Side-chain replacements in a minibinder against a bacterial (S)-2-haloacid dehalogenase

Target, (S)-2-haloacid dehalogenase: MRAILFDVFGTVVDWRSSLINQFNNLHELRSISLSSEAIVDEWRVQSRAMLDLVRDSKLPWLELDGIHRQSLKQILAAHGLALEDSQVESVNEFWHRLEPWADVTKGLGQLKPHFILAAFTNGNLSLMIDVARHASLPWDAIFSADVFKRYKPETEIYLGASELLRLDPEQILLCAAHNYDLKKARSLGFKTAFVPRATEFGPGQQSDLQAEERWDFIAEDFEDLARQLIT

Starting minibinder: GDEDYEEIAEEFKKRIRKYVKEDEDEDDDDEDDLEFQVELAFNIRQAAKKAGLDKEEEDDLIDEIMDYFRELKAEARRR

Folding the sequences together gives this model.
């Protein structure tokens, strides 16, 4: 084991609570009938649908910041809101300021002396740099979707990260809160670590509450993962 | 059903023909084309949902309409 690739959105950072908190402080949108929770949840749903279209070659390549921007514009328009482009960009920047889960900073600090730590993400590079700087994430490298022009779970992003590290898949651990990501990685020879984040999608979350397979590591959080890996 | 699918497909093809005709004066702006395609995809999904089409029919609509756009843009650029 030489390197750990970390899924970021949901696994490392609590994007949902972070976005809700930022929407709660945005006075321009307090007049709409939707709660901050409803706006954020719709934004995620529409953004994921659009990402799937890009991944499936039904739309031309569009990086995640662009997907978020276009999804936001469509949601606002559907609810009768027309914001200026600068206001849309200001709201889209909420994705650049995300808080890590409580265990992440200490867990990554414990892992850092022992492994290459890399982000492995559907986010674009500039977005992920801003997230890392905001949350003080100690990445040695960022493997972002725009570097490969591919989205998970396409083979090329996983094997591309392996090739760039000059490591075999079996020397690399993928850490994620999402079973689909681990399933793809395992199929390509990566080691797998599952860290559940039961509140990533709020109180109604029904997916990824537990391991769907016997992953190589199953940990409660990043501190527990560090304990298992450093023994 | 099939009638709803074909009606939706023709509606969006008409929007594409209008867009490509009007865009001939701005044919260097690929960013406008991307925004138009994103809007198409969003609107196709909404129309398919309203008409009760299933996910496979929605995906087929998106494929057909986006192929039509790409073919019509390619034809316009050759002129």
């Amino acid at each position: 084991m030489r390197a750990i690739l970390f899924d970021v959105f949901g696994t490392v950072v609590d994007w949902r609570s972070s976005l809700i908190n930022q929407f709660n402080n945005l006075h321009e949108l307090r007049s709409i009938s939707l709660s901050s929770e409803a706006i954020v949840d719709e934004w995620r749903v529409q953004s994921r649908a659009m990402l799937d279209l890009v991944r499936d070659s039904k739309l031309p390549w569009l990086e995640l910041d662009g997907i978020h921007r276009q999804s936001l514009k469509q949601i606002l328009a559907a609810h009768g809101l027309a914001l200026e482009d600068s206001q849309v960009e200001s709201v889209n920047e909420f994705w650049h300021r995300l808080e890590p889960w409580a265990d992440v900073t200490k867990g990554l600090g414990q892992l850092k002396p022992h492994f290459i730590l890399a982000a492995f993400t559907n986010g674009n590079l500039s977005l992920m740099i801003d997230v890392a700087r905001h949350a003080s994430l100690p990445w040695d490298a960022i493997f972002s979707a725009d570097v490969f022009k591919r989205y998970k779970p396409e083979t090329e992003i996983y094997l591309g990260a392996s090739e760039l590290l000059r490591l075999d898949p079996e020397q690399i651990l993928l850490c994620a809160a999402h079973n689909y990501d681990l399933k793809k990685a395992r199929s390509l020879g990566f080691k797998t670590a599952f860290v559940p984040r039961a509140t990533e999608f709020g109180p109604g979350q029904q997916s990824d509450l537990q391991a769907e397979e016997r992953w190589d590591f199953i940990a409660e959080d990043f501190e527990d993962l560090a304990r298992q890996l450093i023994t | 059903g099939d009638e709803d699918y074909e009606e939706i497909a023709e509606e969006f093809k008409k929007r594409i023909r209008k867009y490509v005709k009007e865009d001939e004066d701005e044919d260097d702006d690929d960013e406008d084309d991307l925004e138009f395609q994103v809007e198409l995809a969003f609107n196709i999904r909404q129309a398919a949902k309203k008409a009760g089409l299933d996910k496979e029919e929605e995906d087929d609509l998106i494929d057909e309409i986006m192929d039509y756009f790409r073919e019509l843009k390619a034809e316009a650029r050759r002129r």

All structures and outcomes here are computed by a prediction model rather than measured, and real binding may differ.

1. The first step pairs R45S in binder helix 2 with D59V in helix 3. R45 grazes the target's Q46, A49 and L53, while D59 rests against its K58. The modelled interaction gets much weaker, and the starting design remains the current lead. Neither new residue keeps a steady target contact, and K58 trades packing with binder I62 for packing with D63. Serine's short reach or the loss of an acid beside a lysine could be responsible.

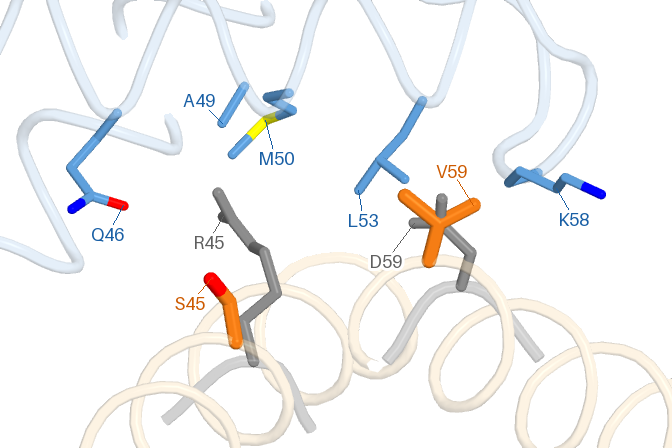
R45S and D59V near target Q46, A49, L53 and K58, with old side chains in gray, new ones in orange and target residues in blue. Throughout, dashed lines are the polar contacts of just the one model drawn; the discussion ignores those that don't recur across predictions.

2. E11A replaces a glutamate in binder helix 1 that has no steady contact with the target. The modelled interaction is essentially unchanged, so the replacement is dropped. Alanine makes no contact either, which suggests that this position lies outside the interface.

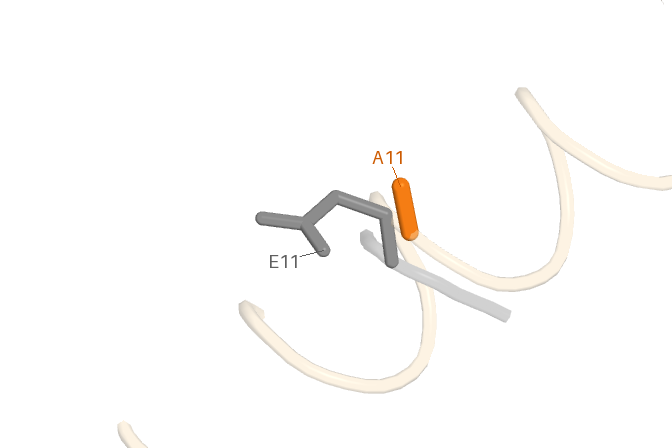
E11A, with no target residue near enough to draw.

3. L34T alters a helix 2 leucine that lies against P60 in a target loop. Little changes in the modelled interaction, and the current lead stands. Threonine still meets P60, and binder D63 adds packing against target K58. A smaller, partly polar side chain apparently suffices beside the proline.

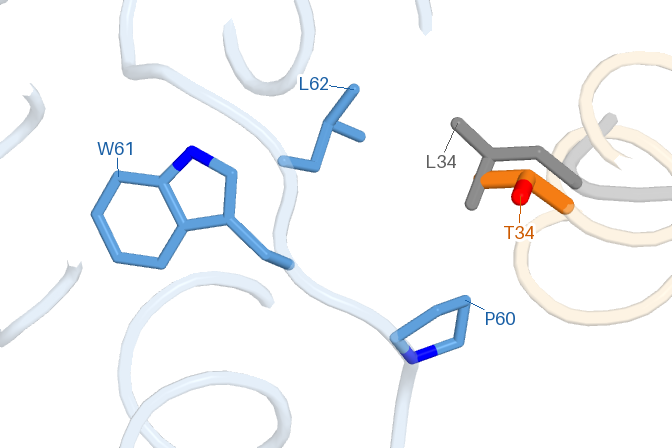
L34T beside target P60, W61 and L62.

4. V38A and E39K change neighbours in helix 2. V38 sits against the target's M50 and Q70, and E39 only brushes its Q74. With this pair the modelled interaction gets stronger, and both enter the current lead. A38 keeps the valine's partners, K39 settles against Q74, and binder R45 gains a hydrogen bond to target Q46. Alanine favors a helix and lysine offers a long packing surface, so either may contribute.

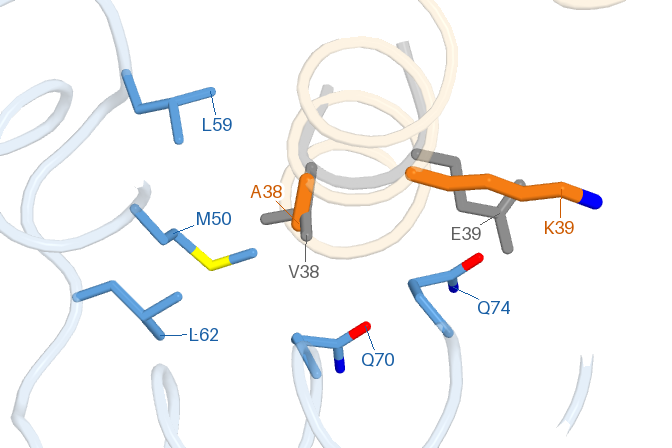
V38A and E39K among target M50, L59, L62, Q70 and Q74.

5. K39V and K49M remove two lysines from helix 2, the first lying against target Q74 and the second lacking a steady partner. The result is a much weaker modelled interaction, and neither is kept. V39 hardly reaches Q74, although the backbone of binder A38 now hydrogen-bonds to it, and M49 finds no partner. Reduced packing at 39 may matter, but an indirect effect of M49 cannot be excluded.

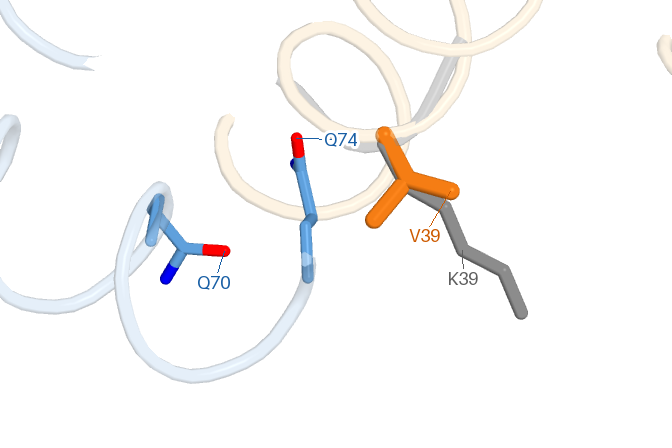
K39V near target Q70 and Q74.

6. The same binder lysines, K39 against target Q74 and K49 without a partner, undergo K39R and K49R. The modelled interaction weakens sharply, and the lysines stay. R39 still meets Q74, and R49 forms a salt bridge with target E42. However, binder Q37 loses target P60, A41 loses L59, and R45 loses its hydrogen bond to Q46. The bulkier arginines may shift the helix, costing more than the new bridge returns.

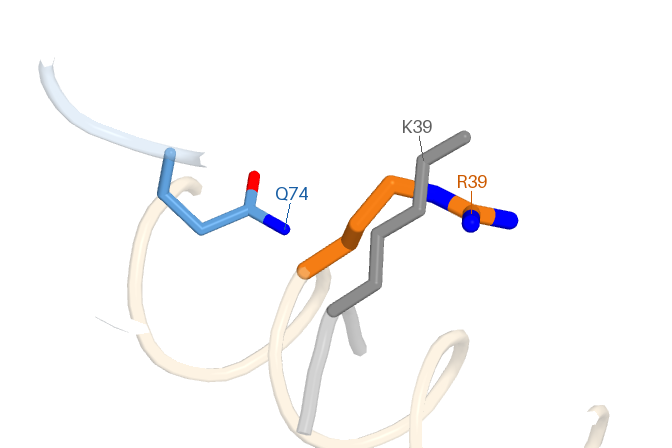
K39R beside target Q74.

7. E35Q and D59N turn two binder acids into amides. E35, in helix 2, lies against target Q70 and forms a salt bridge with K73, while D59 now only skims K58. Here the modelled interaction becomes far weaker, and both are discarded. Q35 loses the bridge and scarcely meets Q70, whereas N59 skims K58 as before. Binder K39, A41 and R45 also lose contacts, though A38 and D63 gain some. The missing charge opposite K73 is a plausible cause, but this step does not isolate it.

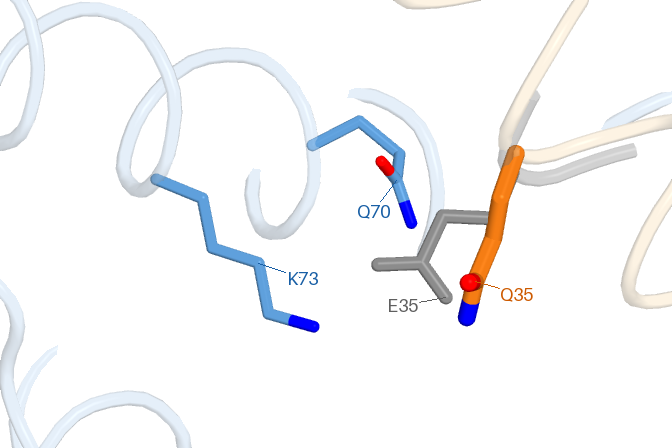
E35Q near target Q70 and K73.

8. R45Q shortens the helix 2 arginine that hydrogen-bonds to target Q46 and rests on A49. The modelled interaction holds about level, and arginine is retained. Glutamine only grazes target A49 and L53, while binder D59 moves against K58. The hydrogen bond therefore seems dispensable, and losing arginine may not by itself explain step 1.

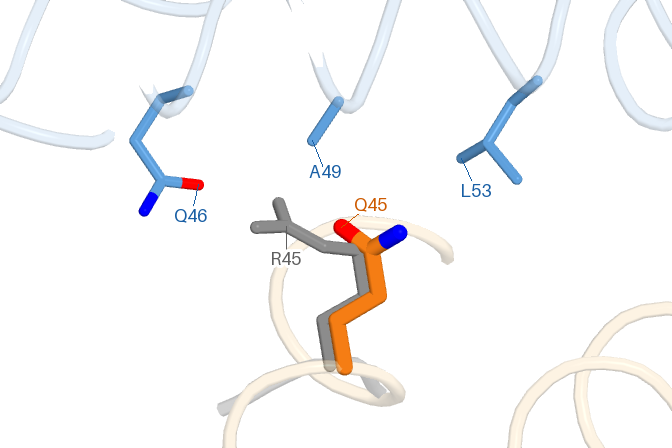
R45Q near target Q46, A49 and L53.

9. L34I is combined with R70K in helix 3. Binder L34 now covers target P60 and L62, while R70 is at the edge of contact with K58. No appreciable change follows in the modelled interaction, and the current lead is unaltered. I34 keeps both loop partners, and K70 has no steady contact. As in step 3, the exact shape at 34 appears to matter little.

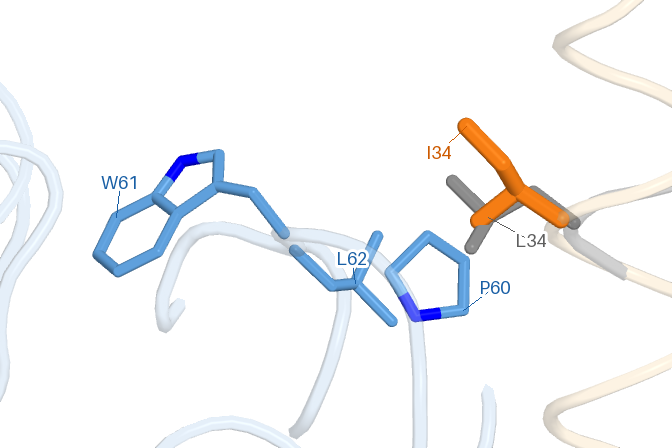
L34I beside target P60, W61 and L62.

10. E35F and Q46E both fall in helix 2. E35 engages the target's Q70 and K73, and the binder's Q46 lightly touches the target's own Q46. Together they make the modelled interaction much weaker and are set aside. F35 lies against target K73 and Q74, with a backbone hydrogen bond to the latter, while E46 has no steady partner. Binder F42, R45 and D59 gain packing as Q37, A38 and A41 lose some. The helix may have shifted, and the ring probably cannot substitute for the salt bridge.

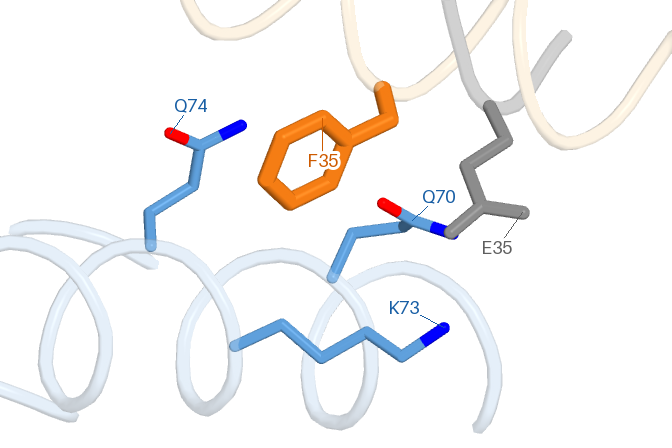
E35F near target Q70, K73 and Q74.

11. A38F places an aromatic ring in helix 2 where alanine meets target M50 and Q70. The modelled interaction gets stronger, and F38 joins the current lead. The ring keeps those partners and extends to target V54, L59, P60 and L62, while binder A41 gains M50. Phenylalanine appears to fill a largely hydrophobic pocket between the target's helices and loop that neither valine nor alanine spans. As a single replacement, it can take the credit.

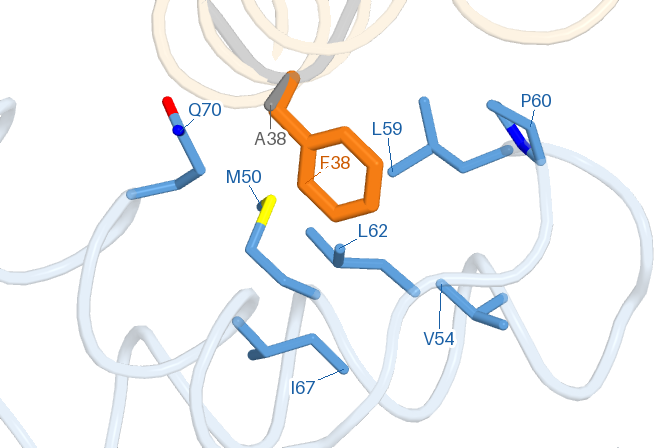
A38F among target M50, V54, L59, P60, L62, I67 and Q70.

12. Y19W enlarges an aromatic residue in binder helix 1 that has no steady target partner. The modelled interaction stays much as it was, and tyrosine is kept. Tryptophan also makes no lasting contact, so its extra surface presumably has nothing on the target to cover.

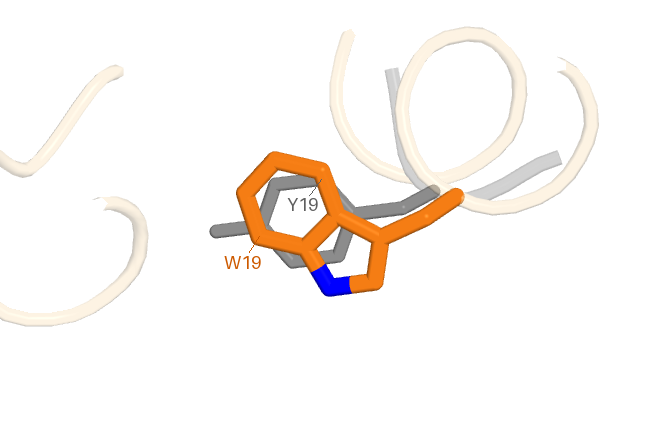
Y19W, with no target residue within drawing range.

13. F38I accompanies M66L in helix 3. F38 occupies the pocket extending from target M50 and Q70 to the loop, and M66 rests on target L59. A far weaker modelled interaction results, and the pair is rejected. I38 reaches only M50 and Q70, and binder Q37 and A41 lose their packing. L66 keeps L59 and adds K58, while binder F42 and R70 also gain contacts. Given step 11, the vacated pocket is the likelier cause, though L66 may contribute.

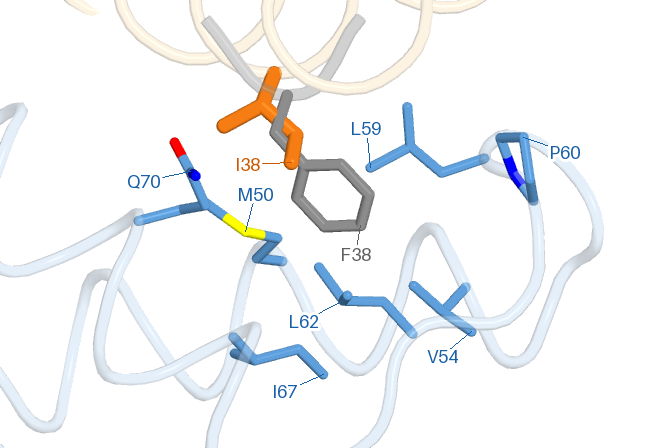
F38I among target M50, V54, L59, P60, L62, I67 and Q70.

14. E11A returns, now in the design carrying F38 and K39, where this helix 1 glutamate still has no steady target contact. Again the modelled interaction barely moves, and E11 remains. Alanine likewise stays clear of the target, consistent with step 2.

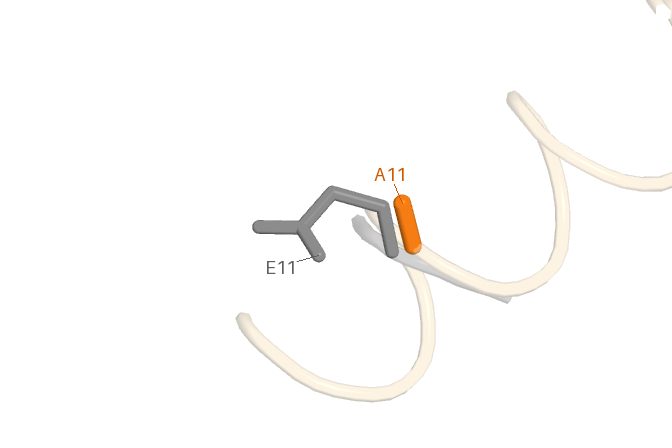
E11A, with no target residue close enough to show.

15. K39P and D63E replace the binder lysine lying against target Q74 and the helix 3 aspartate that forms a salt bridge with target K58. The modelled interaction gets markedly weaker, and neither is carried forward. P39 still meets Q74, and E63 keeps the bridge and adds packing. Yet binder L34 loses target L62, and M50 loses binder F38 and A41 while gaining F42. Proline cannot donate a backbone hydrogen bond, so distortion of helix 2 is a likely explanation.

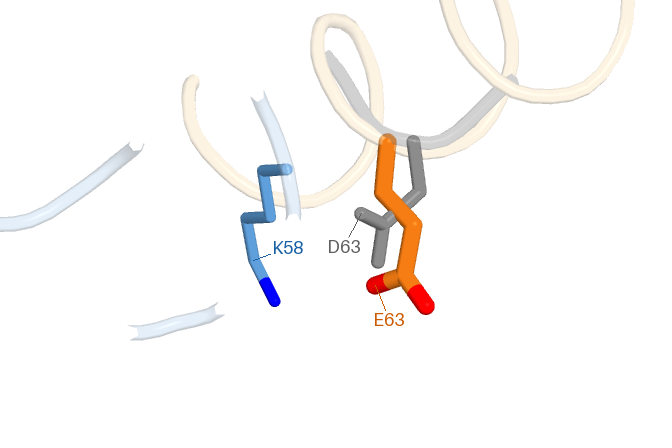
D63E beside target K58.

16. E35M and Q37R alter helix 2, where E35 engages target Q70 and K73 and Q37 lies against P60. Under these replacements the modelled interaction is much weaker, so the current lead is retained. M35 has no salt bridge and only brushes Q70, while R37 keeps P60. Binder L34, F38 and A41 each lose some packing. The pattern of steps 7 and 10 recurs, pointing to the charge at 35, although that position is never changed alone.

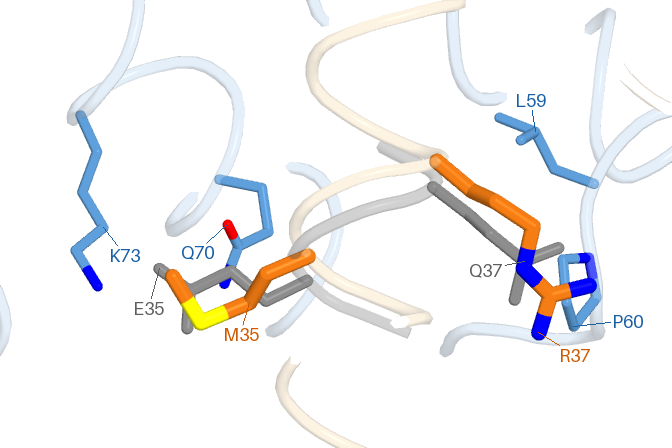
Q37R and E35M near target L59, P60, Q70 and K73.

17. F42L replaces the helix 2 ring that lies across target Q46, Q74 and I75. The modelled interaction weakens greatly, and phenylalanine stays. Leucine keeps Q74 and picks up M50 but leaves Q46 and I75. Binder F38 also loses target Q70, A41 loses M50, and R45 loses its hydrogen bond. Hydrophobicity alone seems insufficient, and the broad ring may help seat its neighbours.

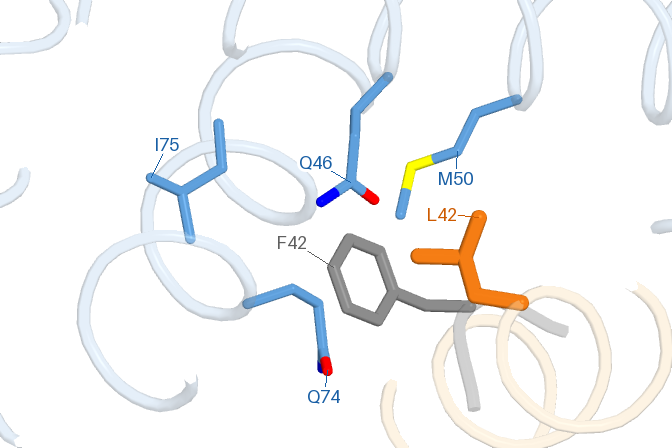
F42L among target Q46, M50, Q74 and I75.

18. F42T puts a small polar residue in place of the same binder ring against target Q46, Q74 and I75. The modelled interaction gets weaker, though less so than with leucine, and the current lead stands. T42 lies against Q74 and hydrogen-bonds to it but misses Q46 and I75, while binder A41, R45 and I62 lose contacts. The hydrogen bond may partly offset the loss of the ring.

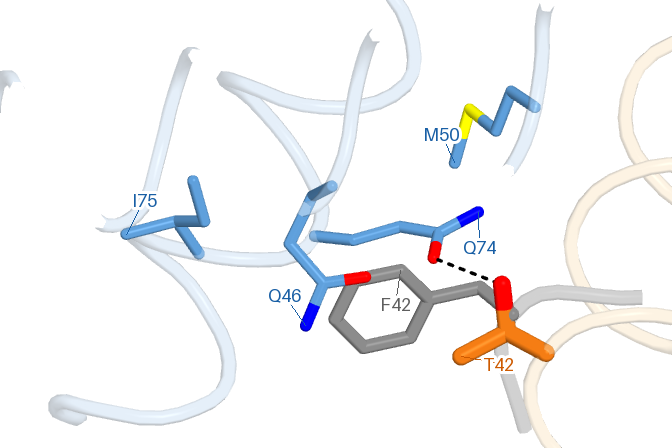
F42T among target Q46, M50, Q74 and I75.

The best design overall comes from step 11 and differs from the start by V38F and E39K. Its modelled interaction is much stronger than that of the starting design, and its interface is predicted with confidence.

Final minibinder: GDEDYEEIAEEFKKRIRKYVKEDEDEDDDDEDDLEFQFKLAFNIRQAAKKAGLDKEEEDDLIDEIMDYFRELKAEARRR

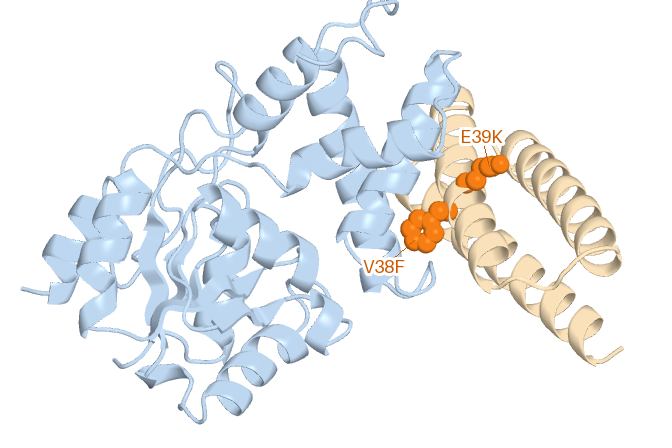
The whole final complex, with the target in pale blue, the binder in pale orange and the side chains that differ from the start as orange spheres.

For this target, the predictions favor two aromatic anchors on binder helix 2. F38 fills the pocket formed by target M50, V54, L59, P60, L62 and Q70, and F42 covers target Q46, Q74 and I75. Single replacements support both choices. On evidence from paired replacements, they also favor an acid at binder position 35 opposite target K73, and lysine at 39 against target Q74.

Around these, binder L34, Q37 and A41 line the target loop at L59, P60 and L62, while helix 3 supplies hydrophobic I62 and M66 against target L53, K58 and L59, and acidic D63 against K58. Position 34 tolerates threonine or isoleucine, 45 tolerates glutamine, and the replacements tried at 11 and 19 make little difference.

The predictions argue against smaller side chains at either anchor, loss of the charge at 35, and proline within helix 2. Replacing binder D59 or K49 also warrants caution, since each appears only in pairs that weaken the modelled interaction. A new salt bridge or hydrogen bond is not favored when it comes at the expense of packing along helix 2.